The starting design is a 67-residue minibinder against the PTS sugar transporter subunit IIA of an unclassified Enterococcus, or possibly one domain of it. Every complex described here is modelled, and every binding outcome is a prediction rather than a measurement.

Target: MTAEIRLDEKFVLMNVSAKDKKEAVKILANLLEDNGVLSDKKQFIMDIYIREKEGATGIGDGVAIPHGVSSGVEKDAIAVGILKETIYWESVDNEKIKVIVLFAVSTKEYGSSKRHLKMMANVAKVLAHDELKEQLKKAVNAKEVVEIFSQREENLV

Starting design: ESWKALYKRLKGSKKGEEFSYLASLVEEDFGFDFDEDDDDDDDDSPAGREKRRLMYIILIIFYILLQ

Computed backbone of the complex, before any changes:
Amino acid sequence: MTAEIRLDEKFVLMNVSAKDKKEAVKILANLLEDNGVLSDKKQFIMDIYIREKEGATGIGDGVAIPHGVSSGVEKDAIAVGILKETIYWESVDNEKIKVIVLFAVSTKEYGSSKRHLKMMANVAKVLAHDELKEQLKKAVNAKEVVEIFSQREENLV
Amino acid sequence: ESWKALYKRLKGSKKGEEFSYLASLVEEDFGFDFDEDDDDDDDDSPAGREKRRLMYIILIIFYILLQ
Repeated sequence: MTAEIRLDEKFVLMNVSAKDKKEAVKILANLLEDNGVLSDKKQFIMDIYIREKEGATGIGDGVAIPHGVSSGVEKDAIAVGILKETIYWESVDNEKIKVIVLFAVSTKEYGSSKRHLKMMANVAKVLAHDELKEQLKKAVNAKEVVEIFSQREENLV
Repeated sequence: ESWKALYKRLKGSKKGEEFSYLASLVEEDFGFDFDEDDDDDDDDSPAGREKRRLMYIILIIFYILLQ
């Protein structure tokens, strides 16, 4: 059984203008709030920073996967941001990042639902591949980003 | 640290059940068997090295996501 969560173009922001992690997180949290994912954006952002203090969320090759497990999240979702310019982000390879995949995880279904785990697995299947990470960094519109995340669900054999 | 050592550490962690579920989801799609002990450890071909690399990268991603 493949993951059931699909990325929608409305959760993708292209050419994000942010000078640091704080701005990038705020922009993507605003996107999630605008799409009905968050009931308390401030709490969600605080919960992201609590996790960021535990260790790096940059996985290497210019990609970061921040996440917030929060009472301020109404439903599990991701937001993808493609930065206009790379920024510093604590990463396993100490490189600056260009791609952010922000996970919003609801505590309201935590422990009784496997929806967030399926979401994480689907993203991991994509981000493990150098080719797909390079395509994300070169993407010029949200449709391309959505298609990249869809490739592993449809083309894996 | 090898992917086998990382796998064992994650499986035995406080989030071991969540990790095992995540692992099962990717095993199907990638054709991995994280529990196979005569796996590609000895395979020095380009394919064998790429498989080990993918397994390790996936495990790092899961570690980060579950931390």

Binder helix 2 lies along the target's helical stretch from Lys114 to Lys125, where binder Asp29 forms a salt bridge with target Lys125. Helix 3 runs from target Asp130 across a hydrophobic surface to target His67, and the binder's last residue reaches target Arg51. Each mutant is made from, and compared with, the best design so far, called the reference. Replacements are always in the binder.

## Mutant 1

For Arg53→Met/Leu66→Ile/Gln67→Ala, predicted binding strength falls sharply. In the reference, Arg53 pairs with target Asp130, Leu66 grazes target Leu117, and Gln67 hydrogen-bonds to target Arg51 and Glu54. Removing polar side chains at both ends of this stretch may be costly, but the mutant cannot be placed reliably, so its contacts are unknown.

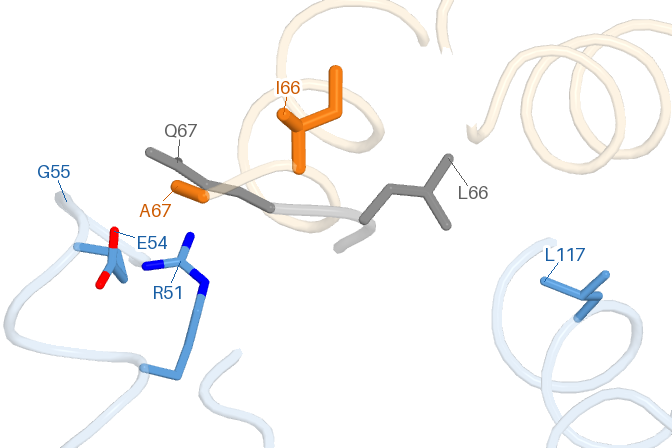
Gln67→Ala and Leu66→Ile laid onto the reference pose near target Arg51, Glu54 and Leu117, with old side chains gray, new ones orange and target residues blue. The close-ups each come from a single predicted structure, whose polar contacts are dashed; the text goes by what most predictions agree on, which may be fewer bonds.

## Mutant 2

The Leu25→Lys/Ile61→Leu/Phe62→Leu mutant is expected to associate far less readily than the reference. Position 25 lets go of target Lys118 and Ala121. Where Phe62 covers target Ala121 and Ala124, leucine only brushes the latter. Leu61 keeps the old contacts and adds target Ala128, so uncovering the other alanines seems the likelier cause.

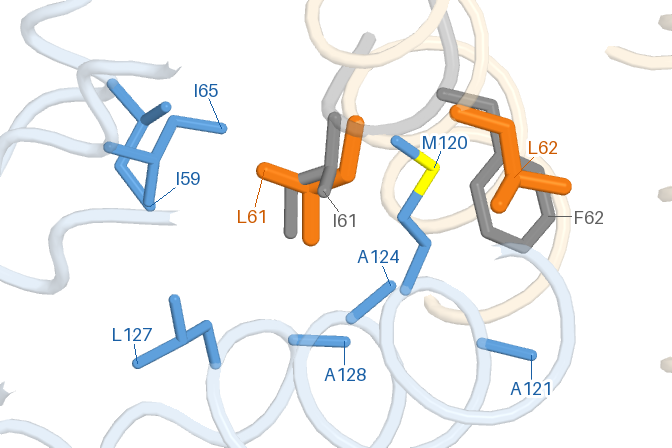
Ile61→Leu and Phe62→Leu beside target Ile59, Ala121, Ala124 and Leu127.

## Mutant 3

With Ile57→Asn, predicted affinity improves. Isoleucine, on helix 3, simply rests against target Ala128. Asparagine keeps that contact while hydrogen-bonding to the same residue's backbone and to target Asp130, which suggests that an amide suits this polar rim of the hydrophobic surface. Binder Leu65 also gains packing against target His67. This mutant becomes the reference.

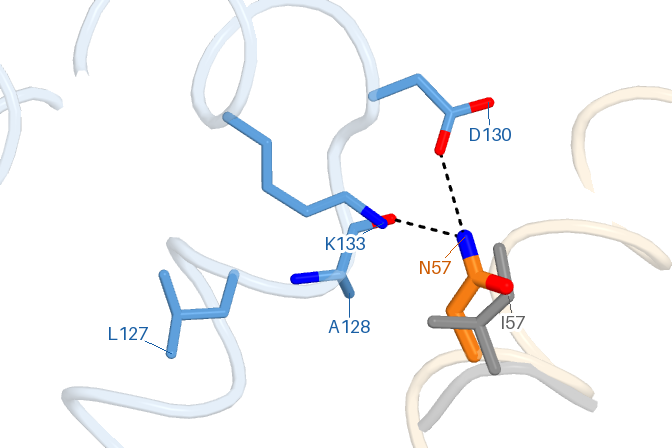
Ile57→Asn near target Leu127, Ala128, Asp130 and Lys133.

## Mutant 4

By the model's reckoning, Leu22→Ala/Glu36→Ser/Asp37→Glu binds about as well as the reference. Leu22 sits against target Leu117, Met120 and Ala121, whereas alanine hardly reaches that surface, so bulk here appears dispensable. Loop positions 36 and 37 make no lasting target contact in either form. The replacements are not kept.

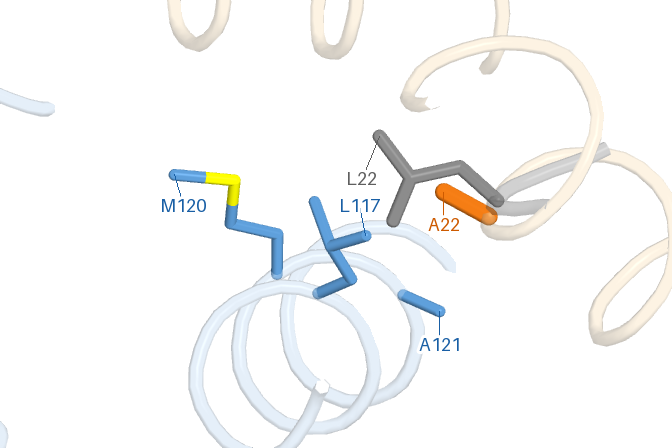
Leu22→Ala opposite target Leu117, Met120 and Ala121.

## Mutant 5

Judged against the reference, Glu50→Arg brings essentially no change in computed binding. Neither side chain holds onto the target from this helix 3 position, which may explain why reversing the charge matters little. Binder Phe30 picks up target Glu153, but the reference stands.

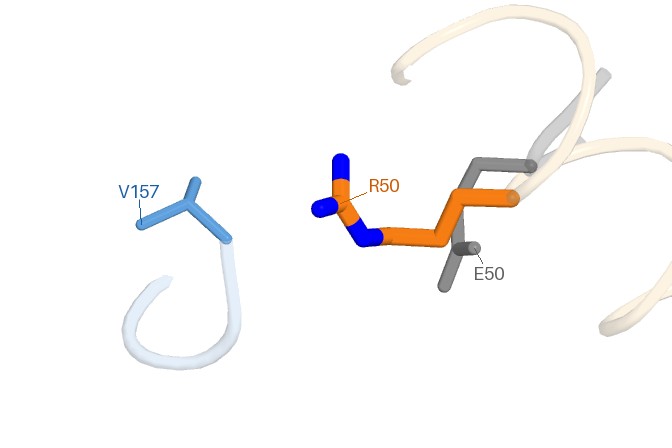
Glu50→Arg with target Val157.

## Mutant 6

For Leu22→Ile/Glu28→Ile/Leu54→Ile, modelled binding weakens. Ile22 keeps target Leu117 but loses Met120 and Ala121, Ile54 keeps target His129 but loses Ala128, and position 28 stays out of contact. Branching near the backbone may fit poorly. Since alanine is tolerated at 22, lost packing there is an unconvincing explanation by itself.

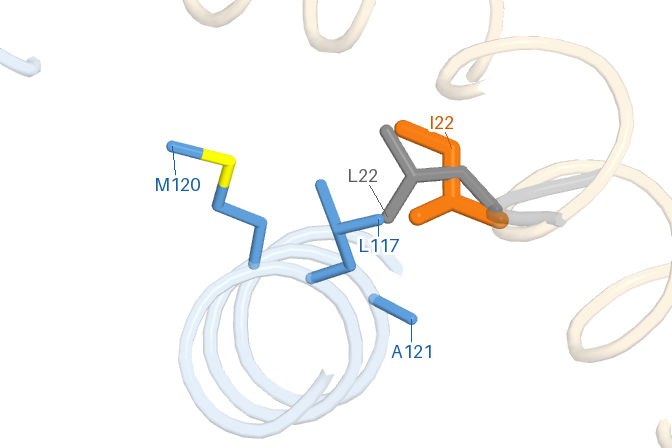
Leu22→Ile opposite target Leu117, Met120 and Ala121.

## Mutant 7

The Ser20→Val mutant is predicted to associate about as readily as the reference, which is retained. This helix 2 position has no stable target contact before or after. Neighbouring Tyr21 loses its packing against target Lys118, apparently at little cost.

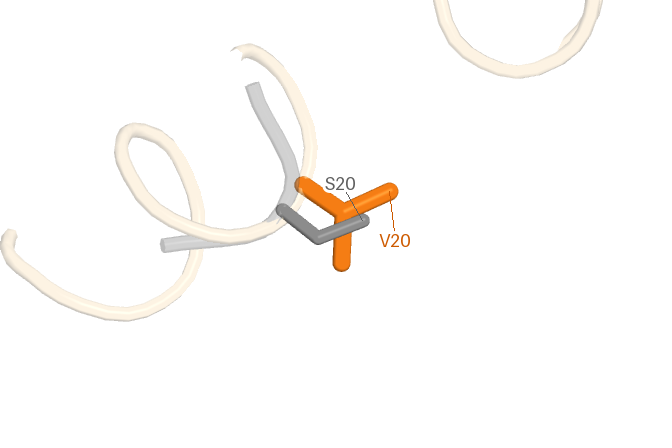
Ser20→Val, with no target residue close enough to draw.

## Mutant 8

With Leu25→Trp, predicted affinity is compromised. Leucine touches target Lys118 and Ala121, and tryptophan extends to target Lys114 and Leu117 too, while binder Tyr21 slips off Lys118. The contacts do not readily explain the decline, though the large ring may crowd helix 2 against the target. Touching more residues need not mean fitting better.

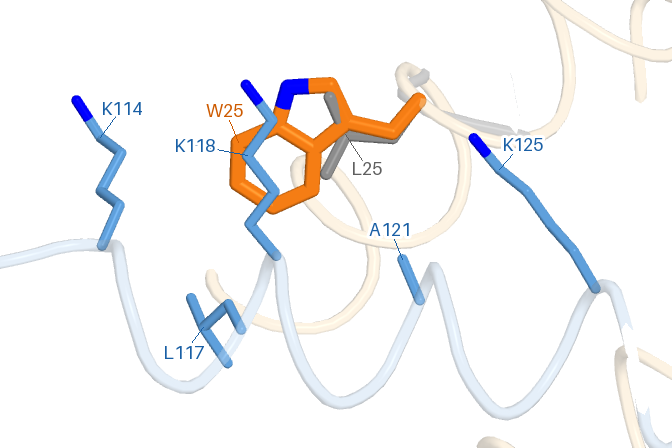
Leu25→Trp among target Lys114, Leu117, Lys118 and Ala121.

## Mutant 9

In the model, Lys15→Val/Phe30→Thr/Arg53→Asn is a weaker binder than the reference. Phe30 lies against target Lys125 and His129, while threonine meets target Leu156 instead. Asn53 reduces the salt bridge with target Asp130 to a hydrogen bond, and loop position 15 loses a faint touch on target Tyr110. The missing ring and the missing charge pair are both plausible causes.

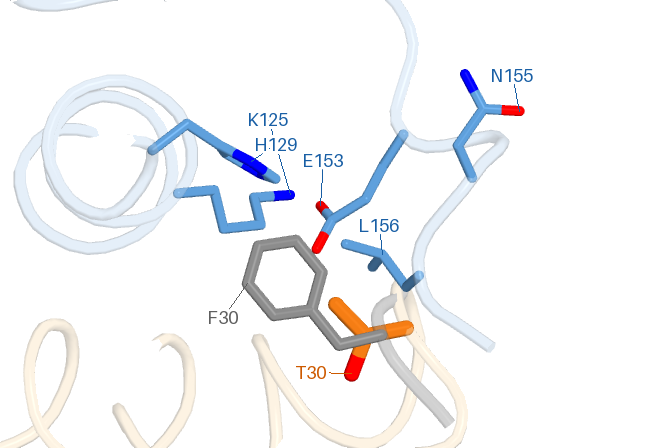
Phe30→Thr near target Lys125, His129, Glu153 and Leu156.

## Mutant 10

Compared with the reference, Phe30→Ile/Ile58→Met/Ile64→Phe gives diminished predicted binding. Met58 adds target Lys125, and Phe64 spreads beyond target Thr57, Ile59 and Ile65 onto Ala56, Gly58 and Val92. However, Ile30 leaves the target, and binder Leu65 loses packing against target His67. Removing the ring at 30 again accompanies a decline, though its effect is not isolated.

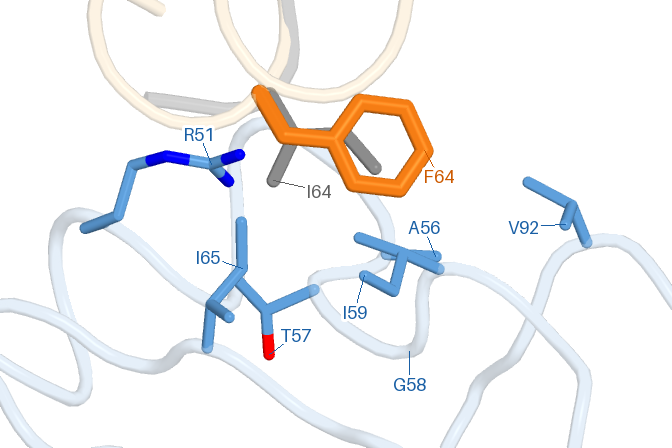
Ile64→Phe among target Ala56, Thr57, Ile59, Ile65 and Val92.

## Mutant 11

For Arg53→Ile/Phe62→Val/Gln67→Trp, computed binding strength drops steeply. Ile53 cannot form the salt bridge with target Asp130, and the short Val62 no longer reaches target Ala121 and Ala124. Trp67 keeps only a backbone hydrogen bond to target Arg51, giving up glutamine's other contacts there and at target Glu54. These separate losses probably add up.

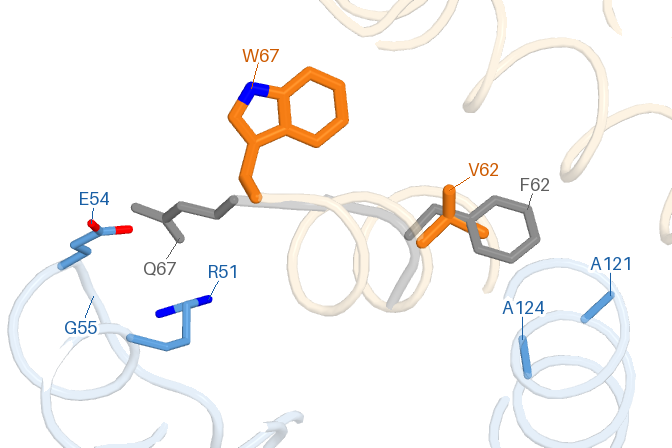
Gln67→Trp and Phe62→Val with target Arg51, Glu54, Ala121 and Ala124.

## Mutant 12

The Tyr21→Asp/Leu65→Tyr/Gln67→Asp mutant is expected to associate less readily than the reference. Despite its opposite charge, Asp21 loses target Lys114 and Lys118, keeping only Leu117. Tyr65 loses target Ile65, Asp67 retains just the backbone bond to target Arg51, and binder Ile64 loses its backbone bond to target His67. Any of these could contribute.

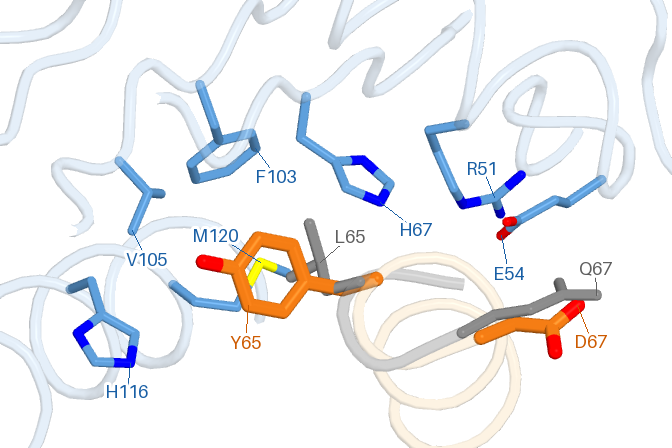
Leu65→Tyr and Gln67→Asp near target Arg51, His67, Phe103 and Met120.

## Mutant 13

With Glu50→Arg/Leu54→Lys/Ile61→Val, predicted affinity is improved. Lys54 gives up target Ala128, keeps His129, and adds a salt bridge to target Glu153 and a hydrogen bond to the backbone of target Val157. Arg50 now packs against that valine, while Val61 trades target Ala128 for Ile65. Elsewhere, binder Phe30 gains target Ala128 and Glu153, and binder Arg53 gains a salt bridge with target Asp61.

Lysine's new polar contacts are an attractive explanation, since Glu50→Arg alone changes little, but Val61 or the combination could matter too. All three replacements enter the new reference.

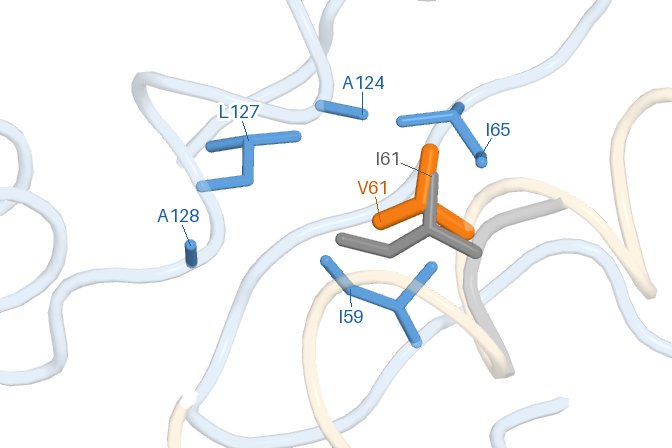
Ile61→Val among target Ile59, Ile65, Ala124 and Leu127.

## Mutant 14

By the model's reckoning, Lys15→Phe/Lys54→Arg/Ile58→Val binds more weakly than the reference. Arg54 packs against target Ala128 and His129 but lacks lysine's bonds to target Glu153 and Val157, suggesting that geometry matters as well as charge. Val58 still touches target Ala128, position 15 remains uninvolved, and binder Phe30 loses target His129.

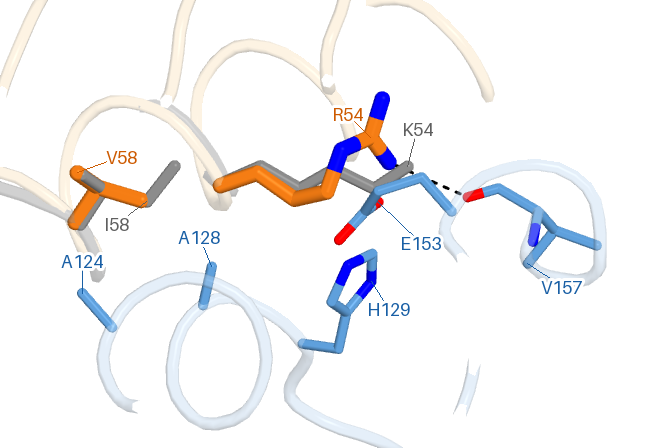
Lys54→Arg and Ile58→Val near target Ala128, His129, Glu153 and Val157.

## Mutant 15

Judged against the reference, Glu18→Asp/Phe30→Leu/Asn57→Arg reduces modelled binding. Arg57 keeps the bond to the backbone of target Ala128 and forms a salt bridge with target Asp130, but sits near the target's positive Lys133. Binder Arg53 loses its salt bridges, perhaps through competition between the arginines. Leu30 also loses target Ala128 and His129, while Asp18 keeps target Leu117.

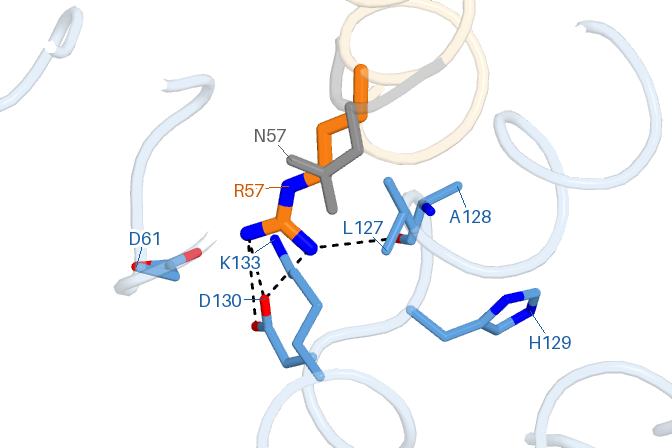
Asn57→Arg near target Asp61, Ala128, Asp130 and Lys133.

## Mutant 16

For Tyr21→Phe/Leu25→Tyr/Phe62→Trp, predicted binding strength shrinks greatly. All three positions keep their partners, Phe21 adds target Lys118, and Trp62 hydrogen-bonds to the backbone of target Met120. Binder Phe30 loses target His129, but the contacts hardly account for so large a decline. Bulkier side chains at 25 and 62 may crowd each other around target Ala121.

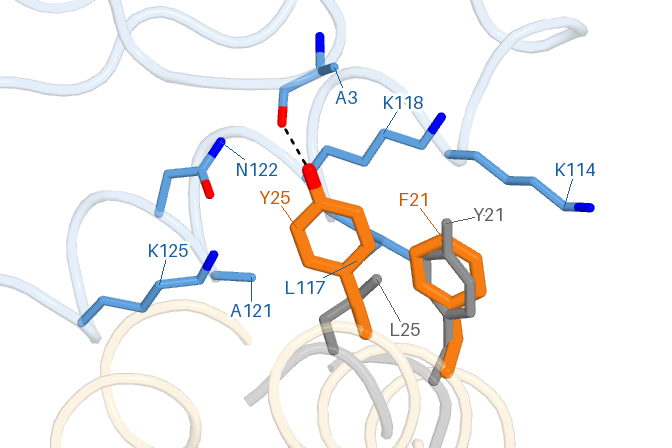
Leu25→Tyr and Tyr21→Phe along target Lys114, Leu117, Lys118 and Ala121.

## Mutant 17

The Arg50→Tyr/Asn57→His/Ile60→Val mutant is computed to associate far less readily than the reference. His57 only skims target Ala128, Asp130 and Lys133, without asparagine's hydrogen bonds. Val60 loses target Ile59, and Tyr50 exchanges target Val157 for a hydrogen bond to target Glu131. Binder Arg53 and Lys54 lose their bonds to target Asp61 and Val157, respectively, so a disrupted polar network is a reasonable inference.

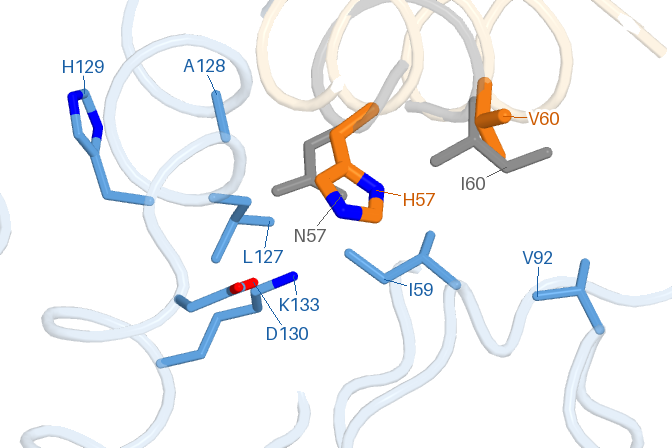
Asn57→His and Ile60→Val with target Ile59, Ala128, Asp130 and Lys133.

## Mutant 18

With Gln67→Tyr, expected affinity declines. The terminal glutamine packs against target Arg51 in this reference, whereas tyrosine makes only a backbone hydrogen bond to it. This lone replacement isolates position 67, where a flexible amide seems to suit the charged surroundings better than a rigid ring.

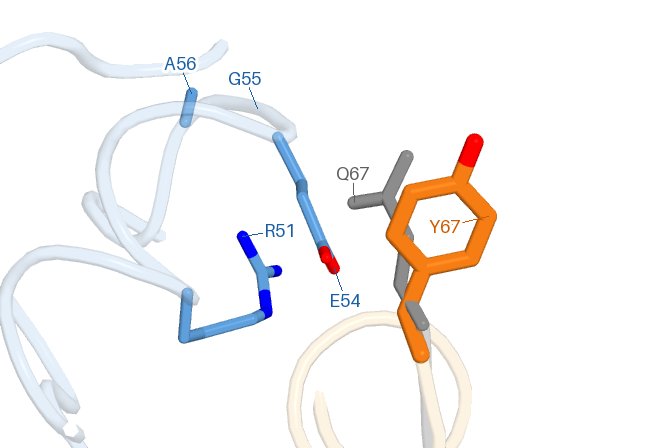
Gln67→Tyr beside target Arg51, Glu54, Gly55 and Ala56.

## Mutant 19

In the model, Asn57→Ile/Ile64→Asp/Leu65→Tyr is a much weaker binder than the reference. No dependable bound arrangement emerges, leaving only the old contacts to reason from. Isoleucine cannot make the side-chain hydrogen bonds of Asn57. Asp64 would press a charge against target Ile59 and Ile65, and Tyr65 would need more room near target Phe103 and Met120.

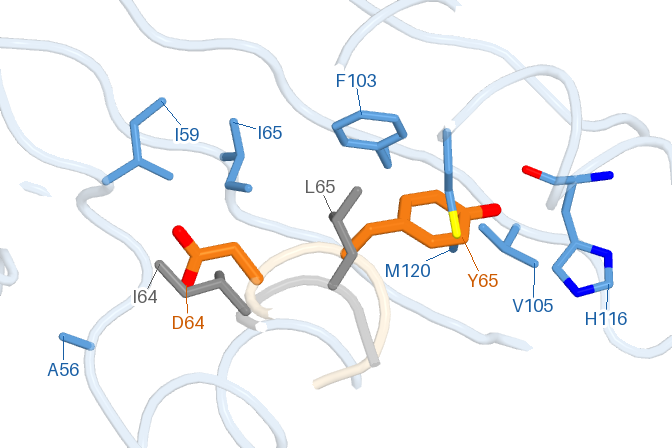
Leu65→Tyr and Ile64→Asp laid onto the reference pose near target Ile59, Ile65, Phe103 and Met120.

## What the target wants

The best design is mutant 13, which carries Glu50→Arg/Leu54→Lys/Ile57→Asn/Ile61→Val relative to the start. It is predicted to bind better than the starting design, with a confidently modelled interface.

Final design: ESWKALYKRLKGSKKGEEFSYLASLVEEDFGFDFDEDDDDDDDDSPAGRRKRRKMYNILIVFYILLQ

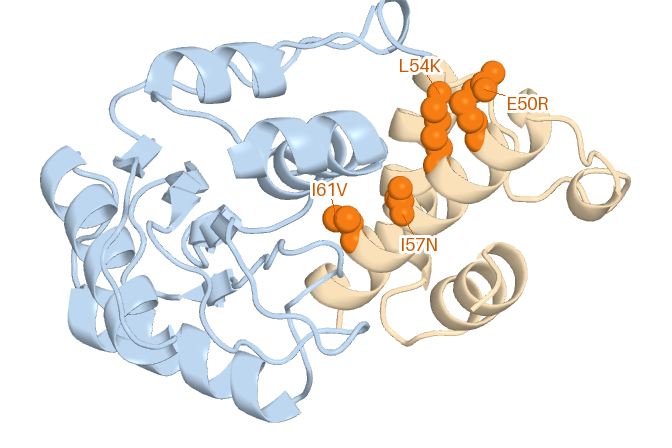
The whole final complex, with the target pale blue, the binder pale orange and side chains that differ from the start as orange spheres.

The predictions favor a hydrophobic centre with closely matched side-chain sizes. Binder Leu25 and Phe62 cover the target's Ala121 and Ala124 between them, while binder Ile60, Val61, Ile64 and Leu65 occupy the surface formed by target Ile59, Ile65, Phe103 and Met120. Binder Phe30 lays its ring against target Lys125 and His129.

Around that centre, they favor specific polar partners. The clearest is binder Asn57, which bonds to the target's Ala128 backbone and Asp130. The best design also has Arg53 facing target Asp61 and Asp130, Lys54 reaching target Glu153 and Val157, and Gln67 beside target Arg51. Binder positions 20, 36 and 37 tolerate the replacements tried, and 22 accepts alanine.

Single replacements argue against tryptophan at 25 and tyrosine at 67. Less certainly, because they come from combined replacements, the predictions also discourage replacing Phe30 or Phe62, removing the charge at 53, using arginine at 54 or 57 or histidine at 57, and putting aspartate at 64 or tyrosine at 65.